Engineer: One glutamate stands out at this site, held by two arginines and a histidine of the starting antibody Fv. It belongs to a thiamine pyrophosphate enzyme TPP-binding domain-containing protein from a Gammaproteobacteria bacterium.

The target sequence, possibly a single domain, is MAAALQGAPEYVVCVDNKGYSASLELHKIYRSVPDVDAARDGDLRVVDESGEDYLFPSRMFEAINVPKRVHSAFQRAASL

The starting design is VH: QVQLQQPGAELVKPGASVKLSCKASGYTFIYLRINWVKQRPGQGLEWIGNILPIFGTTHYNEKFKNKATLTVDTSSSTAYMQLSSLTSDDSAVYYCANLHGSRTYWGQGTLVTVSA VL: DIVMTQAAPSVPVTPGESVSISCRSSKSVPKNGRKLLFYWFLQRPGQSPQLLIYRVSRRASGVPDRFSGSGSGTAFTLRISRVEAEDVGVYYCLQRHKGQYTFGAGTKLELK

Backbone model:
């Protein structure tokens, strides 16, 4: 619902990693990338532990809003 | 529709560098990875690496890690690959491509000829 | 680290025949929600590669239904029923695994 109303979420928390434990760490924050085709199929495009973007069932995540300081920290870490 | 536009040819000298361009249109540039693929005459396809423009993050085939450098200019929706220290082994067609499920698009390729 | 093997470098064909092209991977392609992992391409003479199949078995837009993909794990097949002259070219499989992309060496479909 939130993704459809606001477009794709920018940040998500992994709430279920069954079958994907090598790619996703439970309760960790990940960045997502908008993907309308994936959303139609019930998937979310997420940059996982490998640093690569993949499609995962959207039910494995919960969208969150992060404070500006957290957003900036993610951007600085990606630049380094 | 989606287009990845590449110059048709580059003629360069051994030892020099060349910067190949791939201009995207028809989709949101920053959301799809741009892959680069080498094809020598009469040979198969060889993956070089890619870049995801929204984050600027790159991945390389180890074989090309010291040969190719991938960058993007998001303001012009253009991806670049610089090839350094050119030798005759670098003479090939170089494609840019999105390789993203049903959203898979190829450029026309740039023929790089390394000649004295 | 992945090796993608297309055992037949070429397959001669007469129009109207049905043929299969095989691809084997040294690393299993997971079945789960990683839908970006396995592709087939056709490269016609003088042209860029074109997408035929993604996600192992899904036909790309505009690809005739005489093309079909199948397989799982490490073994994959592209089937072409009633081959036409326009199907001549080189067929490549591709796997994405842990951020690396590996093409098979290609199988050339050529007219007898």
């Amino acid at each position: 619902m939130a993704a459809a109303l606001q477009g794709a979420p920018e940040y998500v928390v992994c709430v279920d990693n069954k079958g994907y434990s090598a790619s996703l760490e439970l309760h960790k924050i990940y960045r997502s990338v908008p993907d309308v085709d994936a959303a139609r199929d019930g998937d979310l495009r997420v940059v996982d532990e490998s640093g690569e973007d993949y499609l995962f069932p959207s039910r494995m995540f919960e969208a969150i809003n992060v404070p500006k300081r957290v957003h900036s920290a993610f951007q600085r870490a990606a630049s380094l | 529709q989606v287009q990845l536009q590449q110059p048709g040819a580059e003629l360069v000298k051994p030892g020099a560098s060349v910067k190949l361009s791939c201009k995207a249109s028809g989709y949101t540039f920053i959301y799809l990875r741009i892959n680069w693929v080498k094809q020598r005459p009469g040979q198969g396809l060889e993956w070089i690496g890619n870049i995801l423009p929204i984050f600027g993050t790159t991945h390389y085939n180890e074989k090309f890690k010291n040969k190719a450098t991938l960058t993007v200019d998001t303001s012009s929706s253009t991806a670049y690959m610089q090839l350094s220290s050119l030798t005759s082994d670098d003479s090939a067609v170089y494609y840019c491509a999105n390789l993203h499920g049903s959203r898979t698009y190829w450029g026309q390729g740039t023929l790089v000829t390394v000649s004295a | 680290d992945i090796v993608m093997t297309q055992a037949a470098p070429s397959v001669p064909v007469t129009p109207g025949e049905s043929v299969s092209i095989s691809c084997r991977s040294s690393k299993s392609v997971p079945k789960n929600g990683r839908k970006l992992l396995f592709y087939w391409f056709l490269q016609r003479p003088g042209q860029s590669p074109q997408l035929l199949i993604y996600r192992v078995s899904r036909r790309a837009s505009g690809v005739p239904d005489r093309f079909s993909g199948s397989g799982s794990g490490t073994a994959f097949t592209l089937r072409i029923s009633r081959v036409e002259a326009e199907d001549v070219g080189v067929y490549y499989c591709l796997q994405r695994h842990k951020g690396q992309y590996t093409f098979g060496a290609g199988t050339k479909l050529e007219l007898k």

Analyst: H: and L: mark the binder's heavy and light chains, and unprefixed residues are the target's. Numbering is sequential along each chain. All structures and outcomes here are computed predictions, not measurements.

Engineer: In CDR-L3, the backbone of L:Gly99 hydrogen-bonds to Tyr54. What does L:Gly99Trp do?

Analyst: Predicted affinity decreases sharply. No reliable binding pose emerges, perhaps because there is too little room for an indole ring.

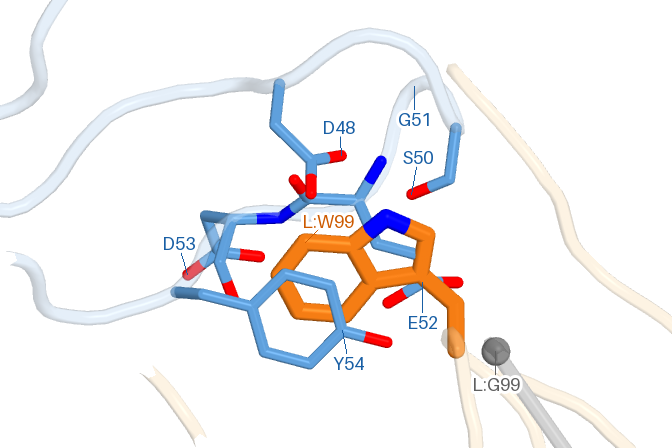
L:Gly99Trp is overlaid on the earlier pose near Glu52 and Tyr54, with the old residue gray, the new orange and the target blue. Throughout, dashed lines are the polar contacts of just the one model drawn; the text follows the consensus of the predictions, so the two can differ.

Engineer: H:Arg103 in CDR-H3 forms salt bridges with Asp35 and Asp37, close to Arg45. How does H:Arg103Ile fare?

Analyst: Predicted affinity is about the same. Isoleucine rests against Asp37 and the pose shifts. New contacts and less repulsion from Arg45 may offset the lost bridges.

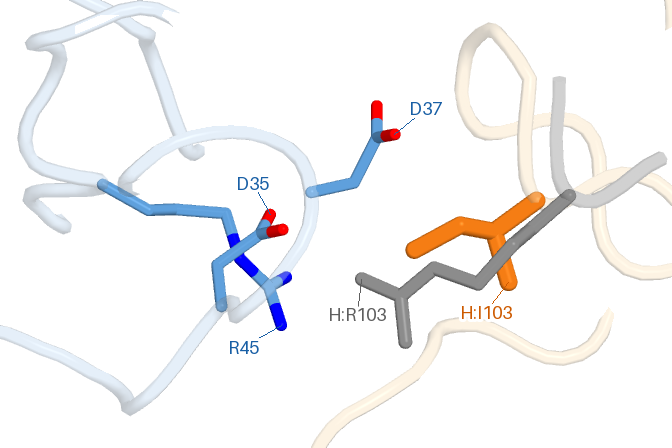
H:Arg103Ile is shown with Asp35, Asp37 and Arg45.

Engineer: And L:Tyr101Asp, where the CDR-L3 tyrosine only grazes Glu52?

Analyst: The modelled interaction hardly changes. Aspartate finds no lasting contact, and the tyrosine probably has little to lose.

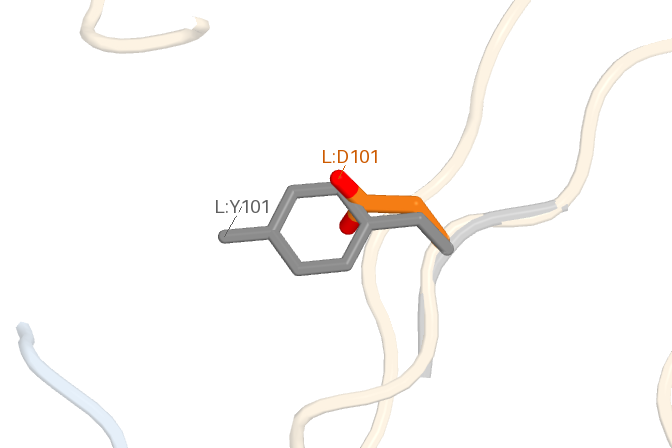
L:Tyr101Asp is shown with the old binder overlaid on the new pose.

Engineer: H:Thr57 in CDR-H2 has no consistent partner. What about H:Thr57Ile?

Analyst: It is predicted to boost binding, and this candidate becomes the running best. Isoleucine lies against Gly51, where the absence of a side chain probably leaves a surface that a larger nonpolar group can cover.

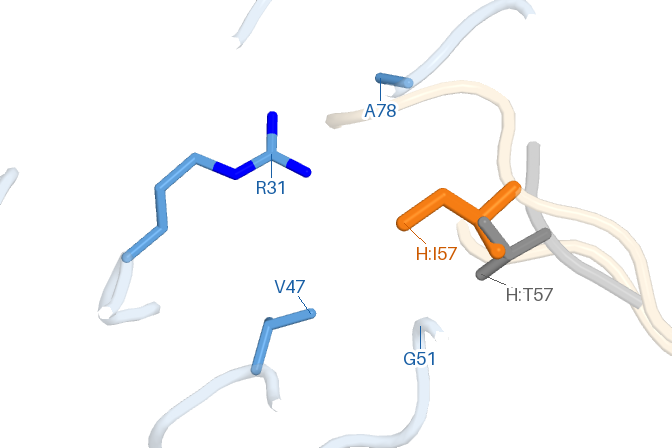
H:Thr57Ile is shown with Val47, Gly51 and Ala78.

Engineer: Nearby, H:Phe55 sits against Arg31, Val33 and Val47. What follows from H:Phe55Arg?

Analyst: A large predicted loss. The pose becomes uncertain, plausibly because a positive charge suits neither two valines nor another arginine.

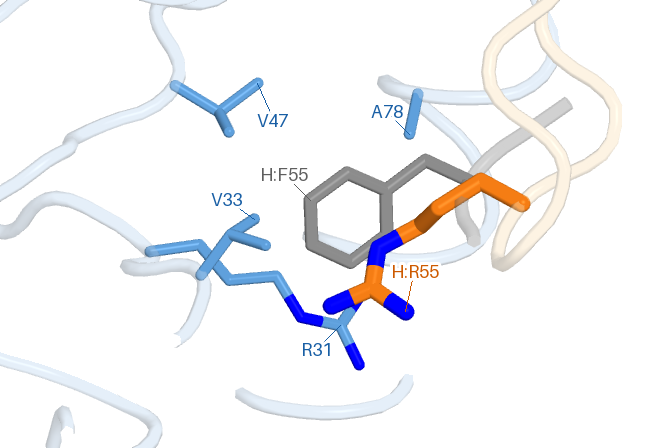
H:Phe55Arg is shown with Arg31, Val33 and Val47.

Engineer: H:Phe55Tyr/L:Asn32Gly changes that ring and a CDR-L1 asparagine touching Tyr20. What happens?

Analyst: Predicted affinity holds level. Tyrosine keeps the ring's contacts and hydrogen-bonds to the Ser32 backbone, while glycine nearly loses Tyr20. The effects may cancel.

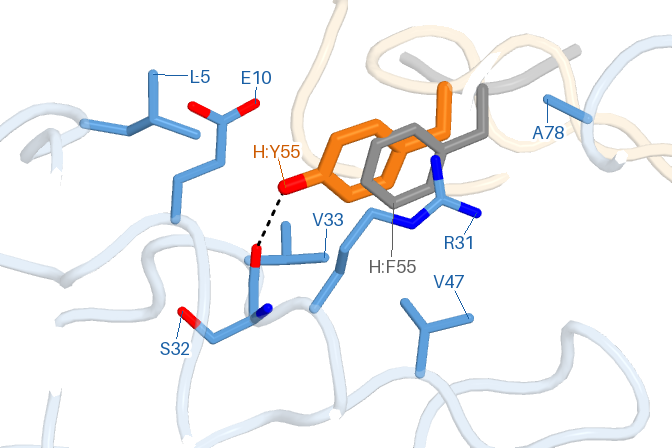
H:Phe55Tyr is shown with Arg31, Ser32, Val33 and Val47.

Engineer: H:Arg103 now pairs with Asp37, and L:Leu36 in CDR-L1 contacts Leu55. What of H:Arg103Val/L:Leu36Pro?

Analyst: The modelled interaction gets much weaker. Valine scarcely reaches Asp37, proline leaves Leu55, and CDR-L1 loses contacts with Tyr20 and Tyr54. Proline may distort the loop, though either substitution could contribute.

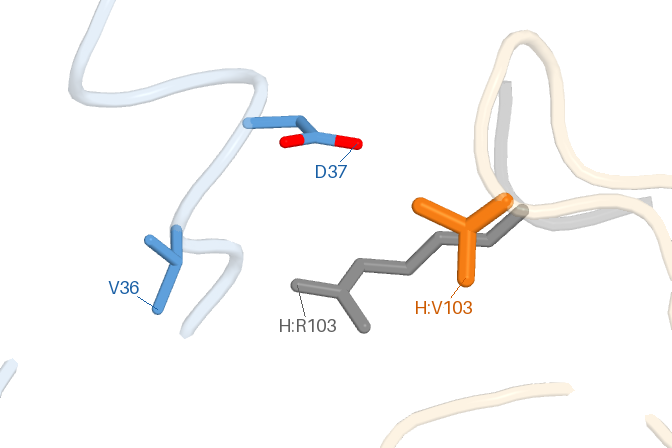
H:Arg103Val is shown with Val36 and Asp37.

Engineer: L:Gly33His/L:Leu36Arg replaces the same leucine and a glycine that brushes Tyr20, Tyr54, Leu55 and Phe56. How does it compare?

Analyst: Predicted affinity is lower. Histidine just grazes Tyr20, and arginine has no steady partner. Losing the nonpolar contact with Leu55 is one possible cause.

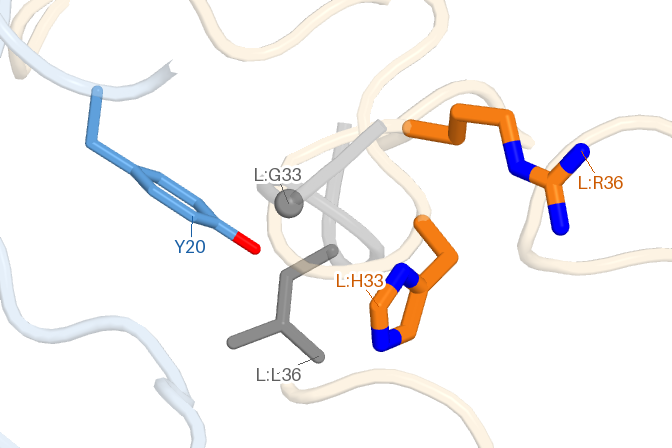
L:Gly33His/L:Leu36Arg is shown near Tyr20, with the old binder overlaid on the new pose.

Engineer: What if L:Leu36Gln alone replaces that partner of Leu55?

Analyst: That is predicted to diminish binding. Glutamine makes no stable contact, and its loop neighbours change partners. Proline, arginine and glutamine all lose Leu55 here, suggesting that leucine helps seat the loop.

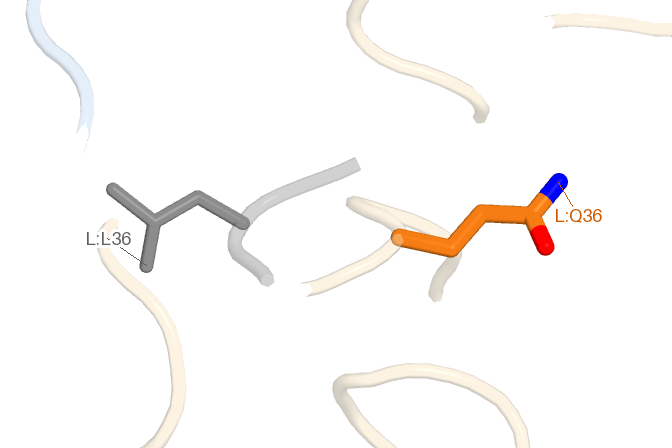
L:Leu36Gln is shown with the old binder overlaid on the new pose.

Engineer: Beside the lightly touching L:Gly33, L:Arg34 hydrogen-bonds to Ser23 and leans on Tyr54. What does L:Gly33Ser/L:Arg34Phe give?

Analyst: Little predicted change. Phenylalanine finds no steady contact, but serine meets Tyr20, which may compensate.

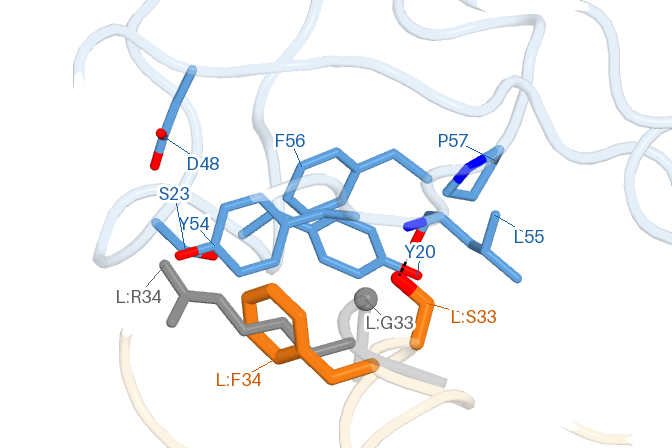
L:Gly33Ser/L:Arg34Phe is shown with Tyr20, Ser23 and Tyr54.

Engineer: L:Asn32 touches Tyr20, while L:Arg96 in CDR-L3 bridges to Glu52 and Asp53 and bonds to the latter's backbone. And L:Asn32Asp/L:Arg96Tyr?

Analyst: Predicted affinity is far lower, with no dependable pose. Removing a positive charge and adding a negative one probably suits this acidic site poorly, but their shares cannot be separated.

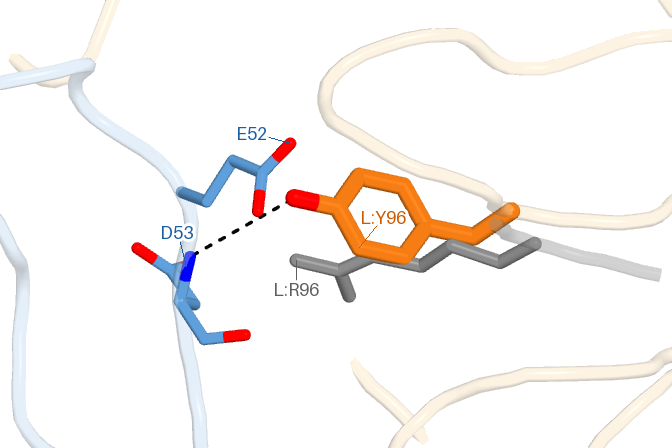
L:Arg96Tyr is shown with Glu52 and Asp53.

Engineer: H:Phe55Tyr/L:Gly99Ala alters the ring on Arg31, Val33 and Val47, plus a glycine now skimming Glu52 and Tyr54. What results?

Analyst: The modelled interaction is about as strong as before. Tyrosine again bonds to the Ser32 backbone, and the small alanine fits against Glu52. L:Arg34 loses Tyr54, possibly offsetting these additions.

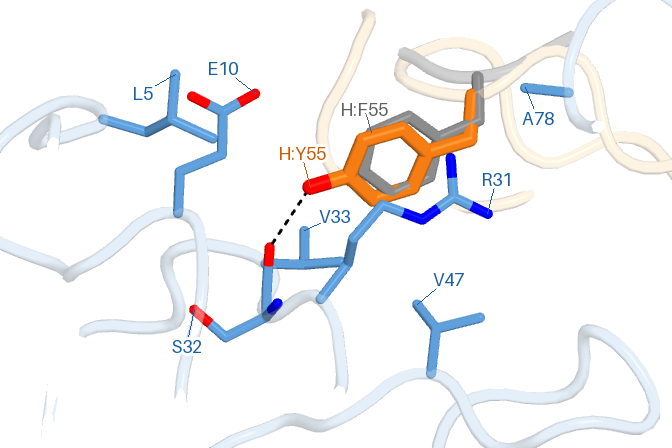
H:Phe55Tyr is shown with Arg31, Ser32, Val33 and Val47.

Engineer: L:Leu36 contacts Leu55, and L:Tyr101 currently has no steady partner. How does L:Leu36Gln/L:Tyr101Arg do?

Analyst: Predicted affinity increases, and both substitutions enter the running best. Arginine forms a salt bridge with Glu52, while glutamine makes no lasting contact. Since L:Leu36Gln alone is a predicted loss on the same background, the credit goes to L:Tyr101Arg. Its length and positive charge likely offer Glu52 what tyrosine and aspartate cannot.

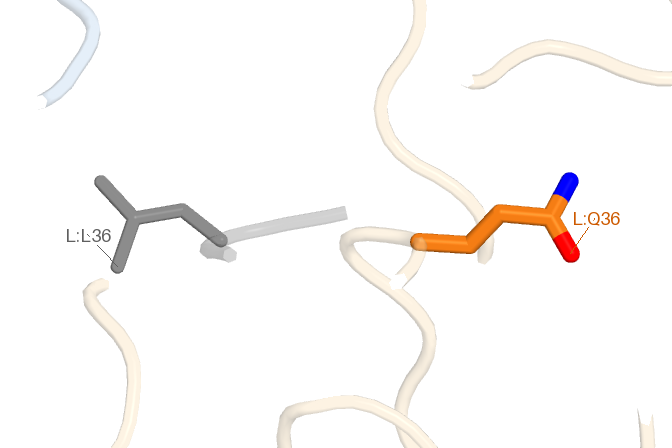
L:Leu36Gln is shown with the old binder overlaid on this candidate's pose.

Engineer: H:Phe55 now touches Arg31 and Val47. What does H:Phe55Tyr do by itself?

Analyst: The modelled interaction gets stronger, so tyrosine is carried forward. It keeps both contacts and adds the Ser32 backbone bond, presumably through its hydroxyl, while H:Tyr31 bonds to Gln6. In the earlier pairs, the companion substitutions or the different background may mask this benefit.

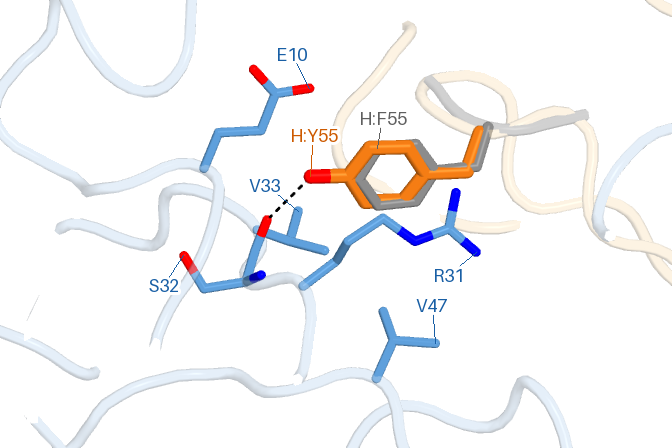
H:Phe55Tyr is shown with Arg31, Ser32 and Val47.

Engineer: H:Ile54 in CDR-H2 rests on Val33, and L:Leu37 in CDR-L1 on Tyr54. What about H:Ile54Val/L:Leu37Val?

Analyst: Predicted affinity barely moves. H:Val54 still reaches Val33, whereas L:Val37 loses Tyr54. Contacts come and go elsewhere, with no clear explanation for the balance.

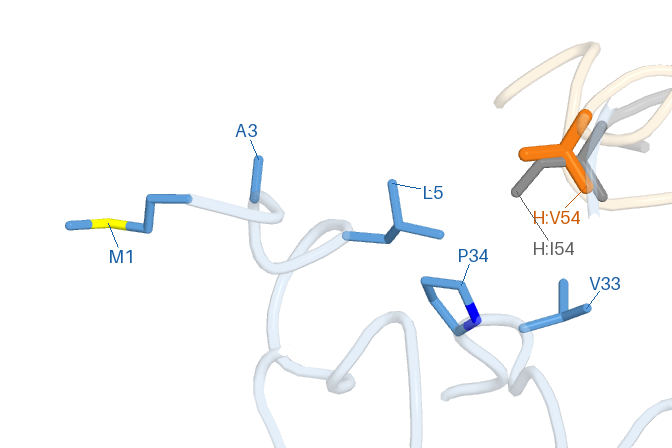
H:Ile54Val is shown with Leu5, Val33 and Pro34.

Engineer: H:His100 in CDR-H3 lies against Arg45, and L:Lys31 in CDR-L1 grazes Ser23. What comes of H:His100Leu/L:Lys31Glu?

Analyst: Neither a predicted gain nor a loss. Leucine keeps the Arg45 contact and glutamate has no stable partner, so the packing that matters may be preserved.

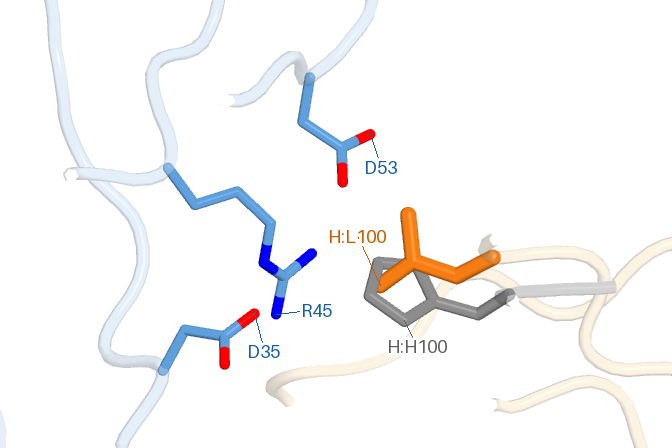
H:His100Leu is shown with Asp35, Arg45 and Asp53.

Engineer: Neither L:Gly33 nor L:Ala60, in CDR-L2, has a steady contact now. How does L:Gly33Ile/L:Ala60Phe fare?

Analyst: Predicted affinity is higher, and both join the running best. Isoleucine nestles against Tyr54 and Phe56, and L:Asn32 gains contacts with Gly19 and Tyr20. Phenylalanine finds no partner. Covering the aromatic patch is the likelier cause, though no candidate isolates it.

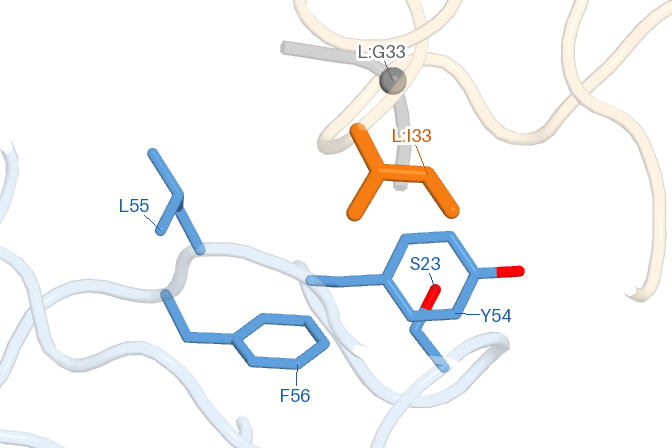
L:Gly33Ile is shown with Tyr54, Leu55 and Phe56.

Engineer: H:Tyr55 touches Arg31, Val33 and Val47 and bonds to the Ser32 backbone. What does H:Tyr55Ser do?

Analyst: Predicted affinity decreases. Serine only brushes Ala78, and H:Ile54 loses Val33. A hydroxyl apparently needs the ring to position it and cover the valines.

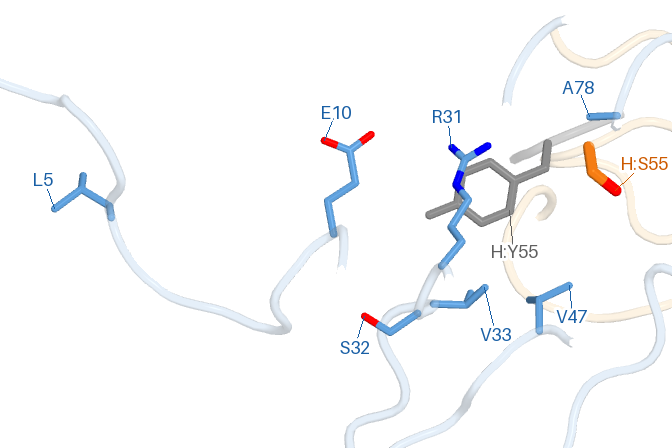
H:Tyr55Ser is shown with Arg31, Ser32, Val33, Val47 and Ala78.

Engineer: Which design is best overall?

Analyst: The one carrying H:Phe55Tyr/H:Thr57Ile/L:Gly33Ile/L:Leu36Gln/L:Ala60Phe/L:Tyr101Arg. Its predicted affinity is far higher than the starting design's, and its interface is modelled with confidence.

Its sequence is VH: QVQLQQPGAELVKPGASVKLSCKASGYTFIYLRINWVKQRPGQGLEWIGNILPIYGITHYNEKFKNKATLTVDTSSSTAYMQLSSLTSDDSAVYYCANLHGSRTYWGQGTLVTVSA VL: DIVMTQAAPSVPVTPGESVSISCRSSKSVPKNIRKQLFYWFLQRPGQSPQLLIYRVSRRFSGVPDRFSGSGSGTAFTLRISRVEAEDVGVYYCLQRHKGQRTFGAGTKLELK

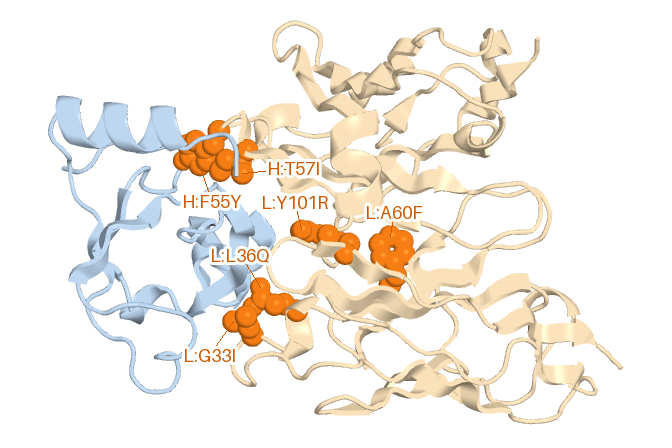
The final complex is shown with the target pale blue, the binder pale orange and the changed side chains as orange spheres.

Engineer: So what does this target want from a binder?

Analyst: The predictions favor positive charge around Glu52 and Asp53, supplied by H:Arg33, L:Arg96 and L:Arg101. They favor an aromatic ring over Arg31, Val33 and Val47, preferably H:Tyr55 with its bond to Ser32, and a nonpolar side chain such as H:Ile57 over Gly51.

CDR-L1 appears to do best covering Tyr54, Leu55 and Phe56, as with L:Ile33 and L:Leu37. L:Gln36 does touch Tyr54 and Leu55 in the final model, but leucine is favored there in the only direct comparison. H:His100 and H:Arg103 seem more tolerant, accepting leucine and isoleucine respectively.

The predictions argue against arginine or serine in place of H:Tyr55, and against tryptophan's bulk at L:Gly99. Less certainly, since the evidence comes from paired substitutions, they also disfavor proline in place of L:Leu36 and giving up the charge of L:Arg96.